The starting design was a 120-residue nanobody (VHH) that sat against a largely helical face of its target, a putative bacterial pterin-4-alpha-carbinolamine dehydratase. All structures and effects on binding described here were computed by a predictive model rather than measured.

Target sequence: MPPNRLTDEELETLSTRLPEWTSDGTTLSREFRFADFAAAFGFMSEVAEIAESLDHHPDWSNSWNRVAVSLTTHSAGGLTLLDLALAEAMDELAGRVPGGPTPDA

Starting design: EVQLLESGGGEVQPGGSLRLSCAASGFLFRFFKMSWYRQAPGKQREWVSVINFQGDTDYAESVKGRFTISRDNAKNTLYLQMSSLRAEDTAVYYCAKGGGPGGGGIPLYWGQGTLVTVKP

Structure prediction before any mutation:
Amino acid sequence: MPPNRLTDEELETLSTRLPEWTSDGTTLSREFRFADFAAAFGFMSEVAEIAESLDHHPDWSNSWNRVAVSLTTHSAGGLTLLDLALAEAMDELAGRVPGGPTPDA
Amino acid sequence: EVQLLESGGGEVQPGGSLRLSCAASGFLFRFFKMSWYRQAPGKQREWVSVINFQGDTDYAESVKGRFTISRDNAKNTLYLQMSSLRAEDTAVYYCAKGGGPGGGGIPLYWGQGTLVTVKP
């Protein structure tokens, strides 16, 4: 039932697929910054819909215009395709939100 | 906005086959599980099949072995291949964003439906 951990090949693709994320090998982390709270909350609301559909939820926090995210699959003891999918979805959604994150912010 | 557009319905003889398509737009299709539902005249809408983002599928017992759900994420399209059709399969078929077995969550977004009629 739990998804399998990412293969070494899949882990090697993380820097290309997720250039704004950092990883220690078992978690993926990123902080998103938006123009204001409404943009940050709108982003979180759209992510929540996808997280429910994946049945996989982020460990995240919001402070004003920032959303700090940490992804891992506890049942697998590390990163899985669910973490990758959610990270990719967050990147795509952030690029579509008005007032979305600025580069290197 | 979310749009779901079904096509491929029509009349078939018993034992025949049809392939339904659902063109999706207005959301990140590849990240969502997708379902087919159907509604026969005078009956409540019922779940038929679901496919998740990884391609795992499940089916209502009444259609197992006869229907195959699939998705093409590059084309944002959901499919239902129906074979060995019977009169009881006559219904309007609906594409839905989300959904699942046993009516666990009622989908909020549906297509307009496509009619499948299996002639007696």
């Amino acid at each position: 039932m739990p998804p399998n951990r990412l293969t070494d090949e899949e882990l090697e693709t993380l820097s290309t697929r997720l250039p704004e994320w950092t990883s220690d090998g078992t978690t993926l982390s990123r902080e998103f910054r938006f123009a204001d709270f409404a943009a940050a909350f709108g982003f979180m609301s759209e992510v929540a819909e996808i997280a429910e559909s994946l049945d996989h939820h982020p460990d995240w926090s919001n402070s004003w215009n920032r959303v700090a995210v940490s992804l891992t699959t506890h049942s697998a003891g590390g990163l899985t395709l669910l973490d990758l999918a959610l990270a990719e979805a967050m990147d795509e959604l952030a690029g579509r939100v008005p007032g979305g994150p600025t580069p290197d912010a | 906005e979310v749009q779901l557009l079904e096509s491929g319905g029509g009349e078939v003889q018993p034992g025949g086959s049809l392939r339904l398509s659902c063109a999706a737009s207005g959301f990140l299709f590849r990240f969502f599980k997708m379902s087919w539902y159907r509604q026969a005249p005078g009956k409540q809408r019922e779940w038929v099949s679901v496919i998740n983002f990884q391609g795992d599928t499940d089916y209502a017992e009444s259609v197992k072995g006869r229907f195959t759900i699939s998705r093409d994420n590059a084309k944002n399209t959901l499919y239902l291949q129906m074979s060995s059709l019977r009169a009881e399969d006559t219904a309007v078929y609906y594409c839905a964003k989300g959904g699942g077995p046993g009516g666990g969550g009622i989908p909020l977004y549906w297509g307009q439906g496509t009619l499948v009629t299996v002639k007696p």

Residues were numbered sequentially along each chain, without an antibody numbering scheme. In the binder's CDR1 loop, Leu28 rested on target Leu93 and Arg96, and Arg30 formed salt bridges with Glu88 and Glu92. Binder Phe31 lay against target Ile50, Ala85, Glu88 and Ala89, Phe32 covered Glu49, Ile50 and Ser53, and Lys33 made a backbone hydrogen bond to Ser53. In CDR2, Phe53 met target Leu54, Leu82 and Ala85, while Lys97 of CDR3 paired with target Glu49.

## Round 1

Arg30 to Asn, Lys33 to Gln and Phe53 to Leu were evaluated together, and the variant was predicted to bind far more weakly than the starting design. It could not be placed reliably on the target. Losing the arginine's salt bridges or the aromatic ring may have been responsible, but the effects could not be separated.

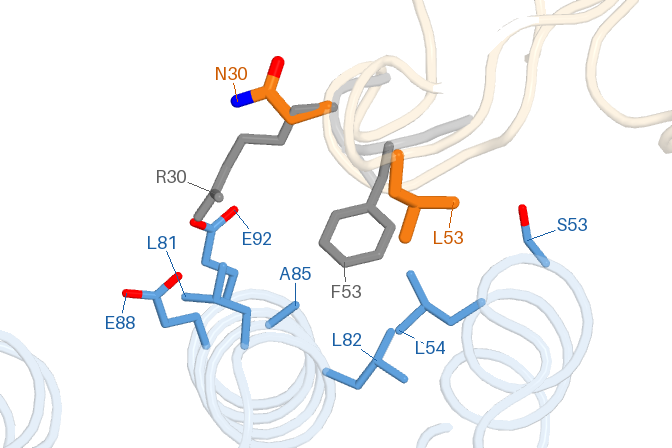
Phe53 to Leu and Arg30 to Asn, overlaid on the earlier pose, with old side chains gray, new ones orange and target residues, including Leu54, Glu88 and Glu92, blue. Each close-up shows one of several predicted models, with close polar atoms joined by dashes; some don't hold up in repeat predictions, and the text doesn't count them.

## Round 2

Gly55 to Asp left the predicted hold on the target about as it was. Neither residue made a lasting contact from this CDR2 position, and the starting design remained the current lead.

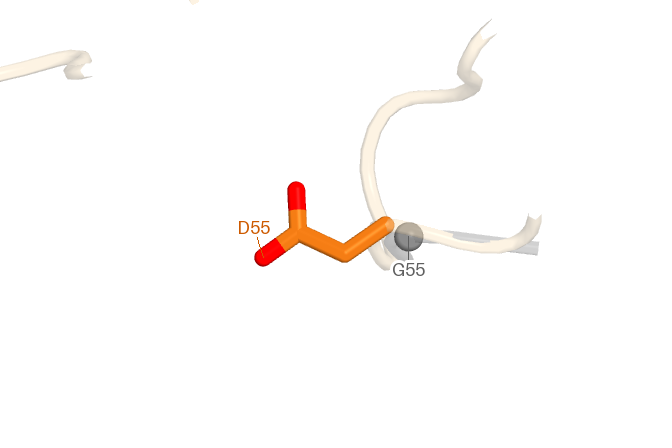
Gly55 to Asp, with no target residue near enough to be drawn.

## Round 3

For the variant combining Phe32 to Tyr, Gly98 to Glu and Pro107 to Leu, binding was expected to be stronger, and it became the current lead. Tyr32 added a hydrogen bond to target Glu49 and still lay against Glu49 and Ile50, though no longer Ser53. Binder Phe53 lost its contact with target Leu82. Neither CDR3 position engaged the target steadily before or after, and no single substitution could be credited.

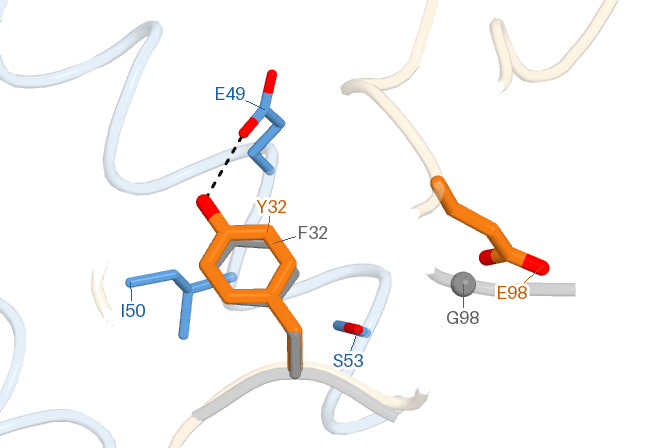
Phe32 to Tyr and Gly98 to Glu, with target Glu49, Ile50 and Ser53.

## Round 4

With Phe31 to Ile and Pro101 to Tyr, the binder was expected to bind much less tightly than the current lead. Ile31 kept target Ile50 and Ala85 and reached Leu54, but gave up Glu88 and Ala89. In CDR3, Pro101 had touched target Ala48 and Glu52, whereas tyrosine met only Glu52. Binder Leu28 also shifted from target Leu93 to Ala89 and Glu92. The smaller isoleucine may have seated CDR1 poorly, although neither change was tested alone.

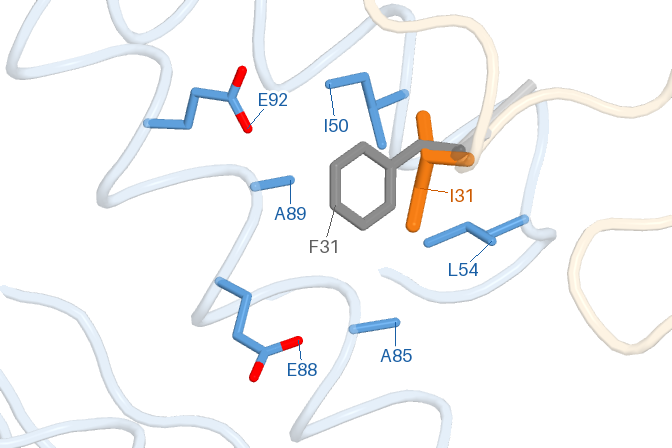
Phe31 to Ile, with target Ile50, Leu54, Ala85, Glu88 and Ala89.

## Round 5

Lys33 to Asn with Phe53 to Val sent predicted affinity sharply down. Lys33 had lain against target Ser53 and made a backbone hydrogen bond to it, while Phe53 had covered target Leu54 and Ala85. No dependable pose emerged, so the idea that valine was too short for this hydrophobic patch remained an inference.

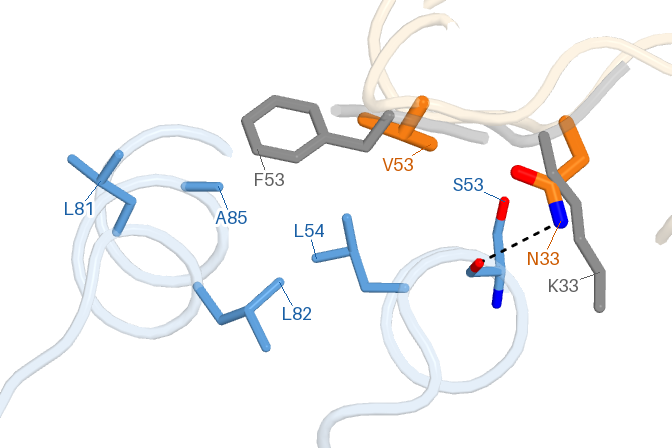
Phe53 to Val and Lys33 to Asn, with target Ser53, Leu54 and Ala85.

## Round 6

The reversion of Tyr32 to Phe was evaluated alone and was predicted to bind about as strongly as the current lead. Phenylalanine lost the hydrogen bond to target Glu49 but covered Glu49, Ile50 and Ser53. The hydroxyl thus seemed dispensable, suggesting that the gain in round 3 owed something to the CDR3 substitutions. Tyr32 was retained.

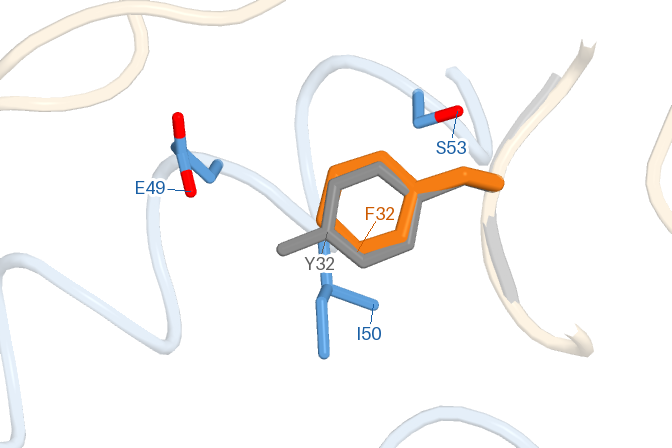
Tyr32 to Phe, with target Glu49, Ile50 and Ser53.

## Round 7

Phe53 to Met loosened the binder's modelled hold. Both side chains touched target Leu54 and Ala85, so the contacts alone did not explain the loss. A flat, rigid ring probably covered this patch better than a flexible chain, which gives up more freedom on binding.

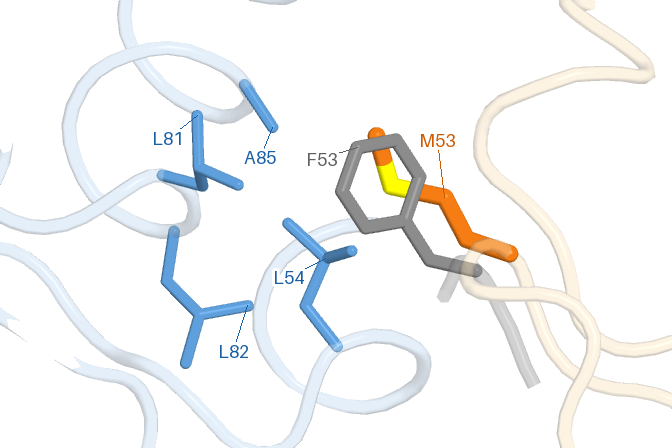
Phe53 to Met, with target Leu54, Leu81, Leu82 and Ala85.

## Round 8

For Gln54 to Leu with Gly100 to Leu, binding was expected to be stronger than the current lead's, and both were carried forward. Binder Gln54 had only grazed target Leu81 and Leu82, whereas leucine settled against Leu82. In CDR3, Leu100 preserved the glycine's backbone hydrogen bond to target Glu49 and added packing against Ala48, Glu49 and Glu52. Both plausibly buried more nonpolar surface, which even glutamate offers along its carbon stem.

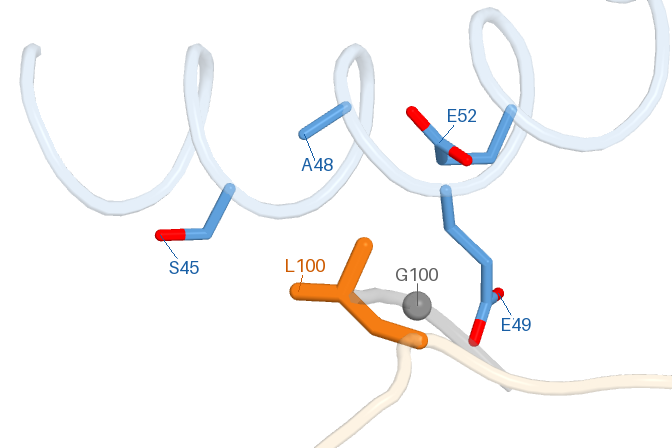
Gly100 to Leu, with target Ser45, Ala48, Glu49 and Glu52.

## Round 9

With Leu28 to Arg, the binder was expected to bind far less tightly. The leucine had rested on target Leu93 and Arg96. Arginine gained a salt bridge to target Glu92, but left Leu93 and brought its positive charge close to Arg96. Repulsion and lost hydrophobic contact apparently outweighed the new ion pair.

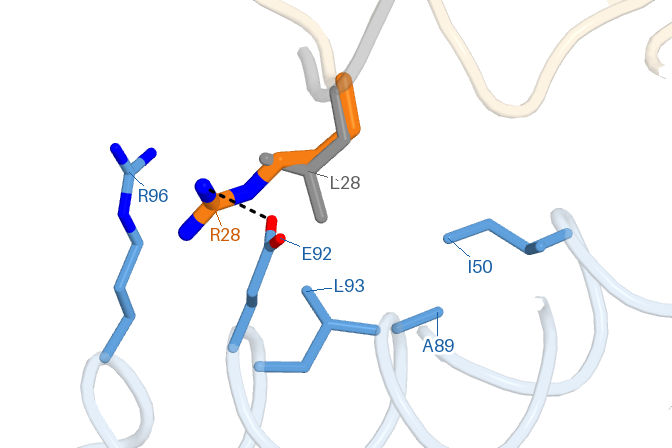
Leu28 to Arg, with target Glu92, Leu93 and Arg96.

## Round 10

Tyr32 to Ala, Glu98 to Gly and Leu100 to Gly together lowered predicted affinity steeply, and the variant had no trustworthy pose. Binder Glu98 had only brushed the target, but Tyr32 and Leu100 had between them covered Ala48, Glu49, Ile50, Glu52 and Ser53. Removing both large side chains probably left too little to grip that helix.

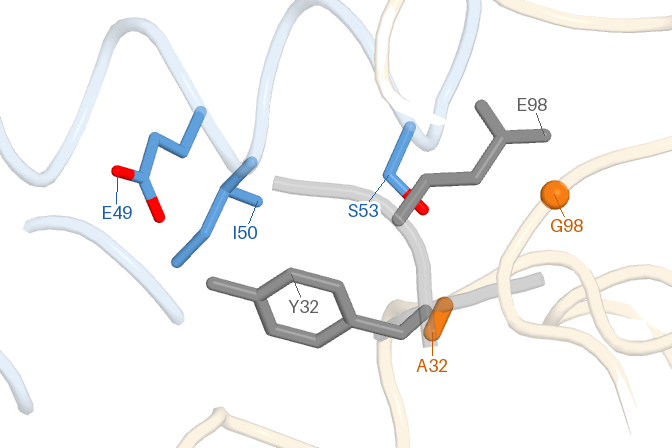
Tyr32 to Ala and Glu98 to Gly, with target Glu49, Ile50 and Ser53.

## Round 11

Leu28 to Phe, Phe53 to Tyr and Leu54 to Ala were evaluated jointly, and computed binding was far weaker than the current lead's. The variant's placement was uncertain. Possible causes included extra bulk beside target Leu93 and Arg96, a hydroxyl on the nonpolar patch around target Leu54, and lost packing against target Leu82.

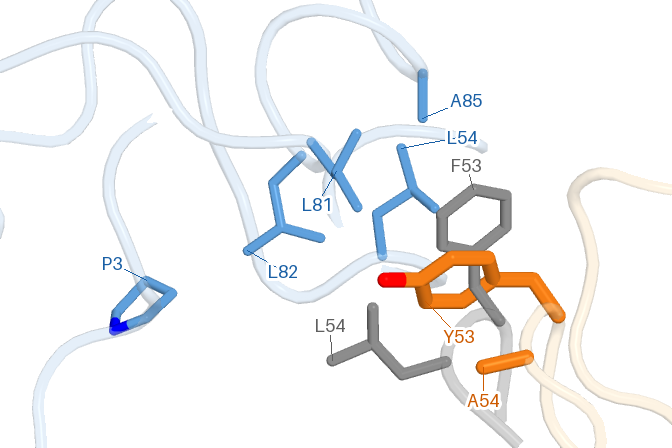
Binder Phe53 to Tyr and Leu54 to Ala, with target Leu54, Leu82 and Ala85.

## Round 12

Phe53 to Ile with Leu54 to Val left the predicted hold much looser. Where the phenylalanine had spanned target Leu54, Leu82 and Ala85, isoleucine reached only Leu54, and binder Val54 touched target Leu81 in place of Leu82. Both replacements were hydrophobic but smaller and branched near the backbone, suggesting that reach and shape mattered here.

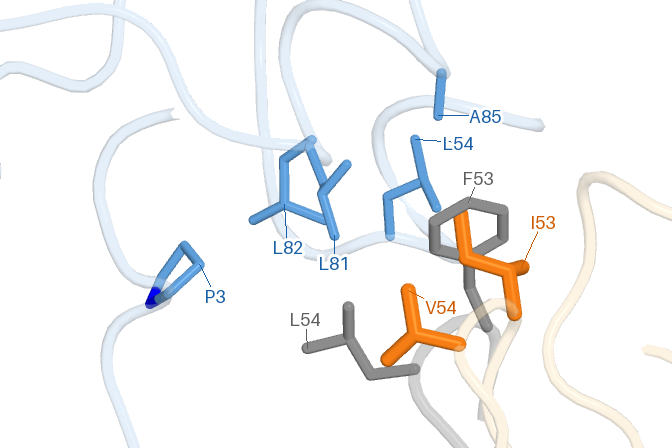
Binder Phe53 to Ile and Leu54 to Val, with target Leu54, Leu81, Leu82 and Ala85.

## Round 13

For the variant carrying Leu28 to Tyr, Arg30 to Ser and Leu54 to Tyr, much weaker binding was expected. No reliable complex was obtained. Serine could not replace the salt bridge to target Glu92, and the tyrosines may have fitted poorly where leucines had met target Leu93, Arg96 and Leu82.

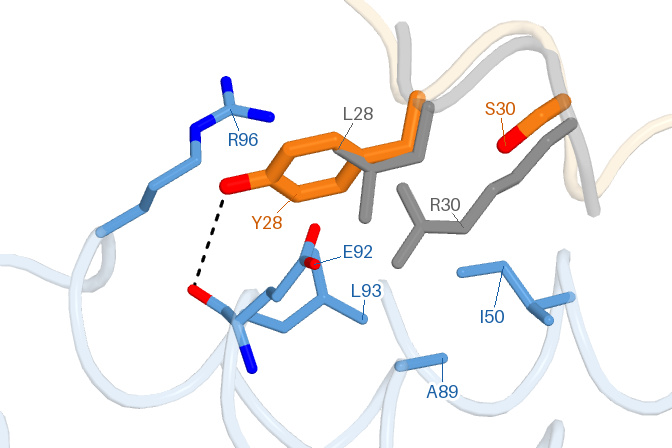
Leu28 to Tyr and Arg30 to Ser, with target Glu92, Leu93 and Arg96.

## Round 14

With Glu98 to His, the binder was expected to bind about as tightly as the current lead, which kept Glu98. A glancing contact with target Glu49 gave way to one with Ser53. Binder Leu100 lost its backbone hydrogen bond to target Glu49, while binder Tyr109 gained a hydrogen bond to that residue and Pro101 met target Glu52. These changes may have cancelled out.

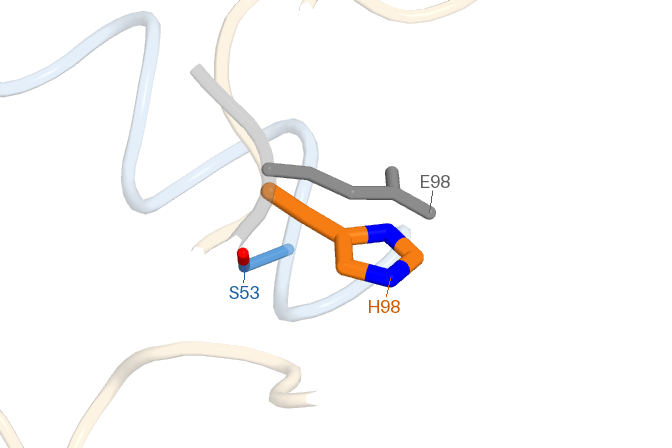
Glu98 to His, with target Ser53.

## Round 15

Pro101 to Arg raised predicted affinity, and the variant became the current lead. Neither residue held a steady contact with the target in this comparison, so the contacts did not explain the gain. Altered CDR3 flexibility or longer-range attraction to target Glu49 and Glu52 could only be conjectured.

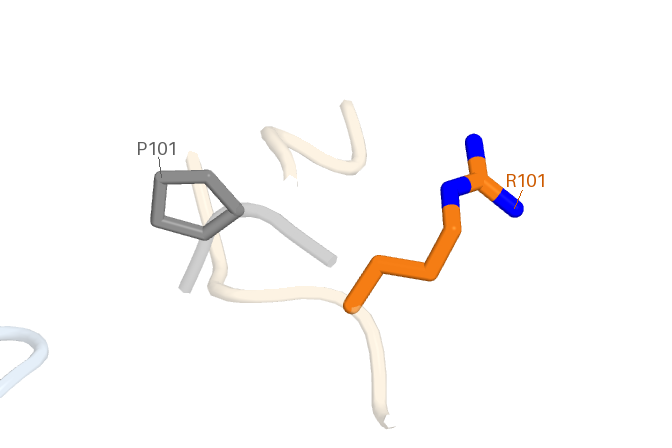
Pro101 to Arg, with the earlier binder overlaid on the new pose and no target residue near enough to be drawn.

## Round 16

Arg30 to Pro and Tyr32 to Phe were evaluated as a pair, and this binder was predicted to bind far more weakly. Pro30 made no lasting contact where arginine had paired with target Glu92. Phe32 kept its packing but lost the hydrogen bond to target Glu49. In CDR2, Leu54 left target Pro3 and Leu82, while Phe53 picked up Leu82. Since Tyr32 to Phe had been neutral in an earlier lead, proline was the likelier cause, through lost charge or a constrained backbone.

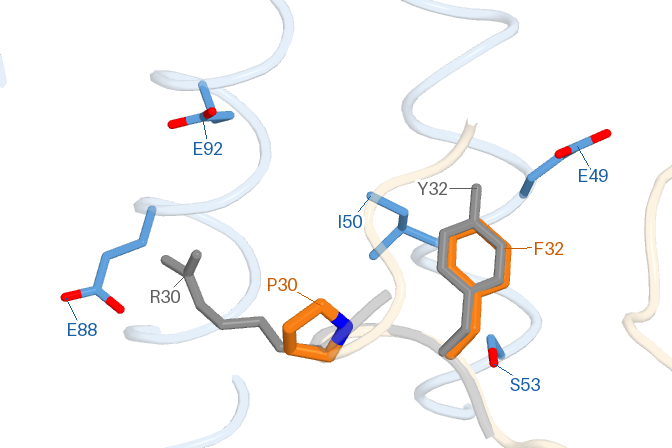
Tyr32 to Phe and Arg30 to Pro, with target Glu49, Ile50, Glu88 and Glu92.

## Round 17

Tyr32 to Trp made the modelled hold far looser. Tryptophan still covered target Glu49, Ile50 and Ser53, but Glu49 lost both its hydrogen bond from this position and its salt bridge with binder Lys97. Because phenylalanine had managed without that hydrogen bond, the larger ring more probably did harm by disturbing the neighbouring ion pair.

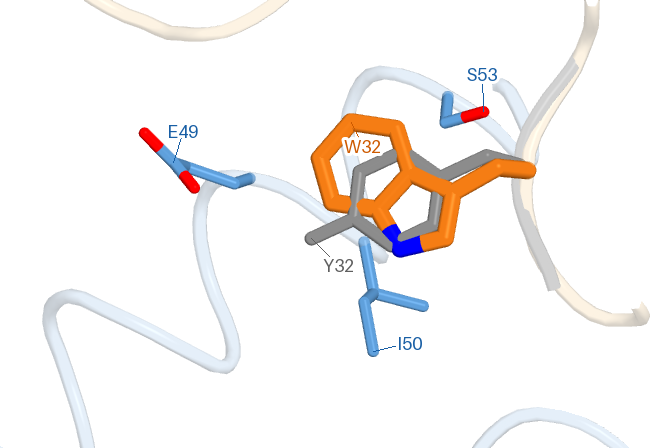
Tyr32 to Trp, with target Glu49, Ile50 and Ser53.

## Round 18

For Leu100 to Ala, binding was expected to be weaker than the current lead's. Alanine kept the backbone hydrogen bond to target Glu49 but lost the packing against Ala48 and Glu49, and binder Leu54 parted from target Pro3. This single substitution suggested that the Leu100 side chain contributed in its own right.

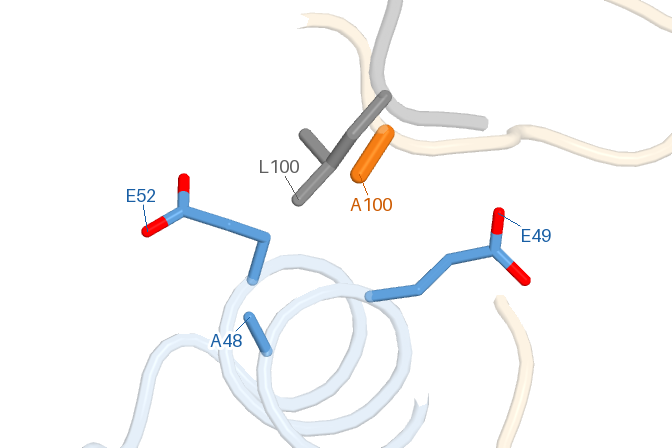
Leu100 to Ala, with target Ala48, Glu49 and Glu52.

## The resulting design

The best design overall was the lead from round 15, which had a confidently modelled interface and was predicted to bind far more strongly than the start. It carried Phe32 to Tyr, Gln54 to Leu, Gly98 to Glu, Gly100 to Leu, Pro101 to Arg and Pro107 to Leu.

Final design: EVQLLESGGGEVQPGGSLRLSCAASGFLFRFYKMSWYRQAPGKQREWVSVINFLGDTDYAESVKGRFTISRDNAKNTLYLQMSSLRAEDTAVYYCAKEGLRGGGGILLYWGQGTLVTVKP

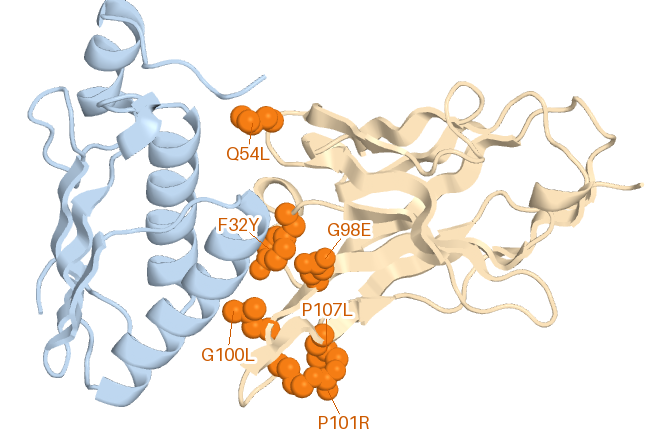
The whole final complex, with the target pale blue, the binder pale orange and the side chains that differ from the start as orange spheres.

The predictions favored a binder with an aromatic centre: Phe31 against target Ile50, Ala85, Glu88 and Ala89, tyrosine or phenylalanine at position 32 over Glu49, Ile50 and Ser53, and Phe53 on target Leu54 and Ala85. Around it they favored leucines at binder positions 28, 54 and 100, meeting target Leu93, Leu82 and Ala48 respectively. The best design also kept salt bridges from Arg30 to target Glu92 and from Lys97 to target Glu49, along with backbone hydrogen bonds to target Ser53 and Glu49. Arginine was preferred to proline at binder position 101, for no reason visible in the contacts.

Single substitutions in the binder argued against arginine at 28, tryptophan at 32, methionine at 53 and alanine at 100. Combined substitutions argued, less directly, against replacing Arg30 or Phe31 and against shortening the side chains at 53 and 54. Overall, the predictions favored hydrophobic side chains sized to each patch of the target, placed so that the salt bridges to its Glu49 and Glu92 stayed intact.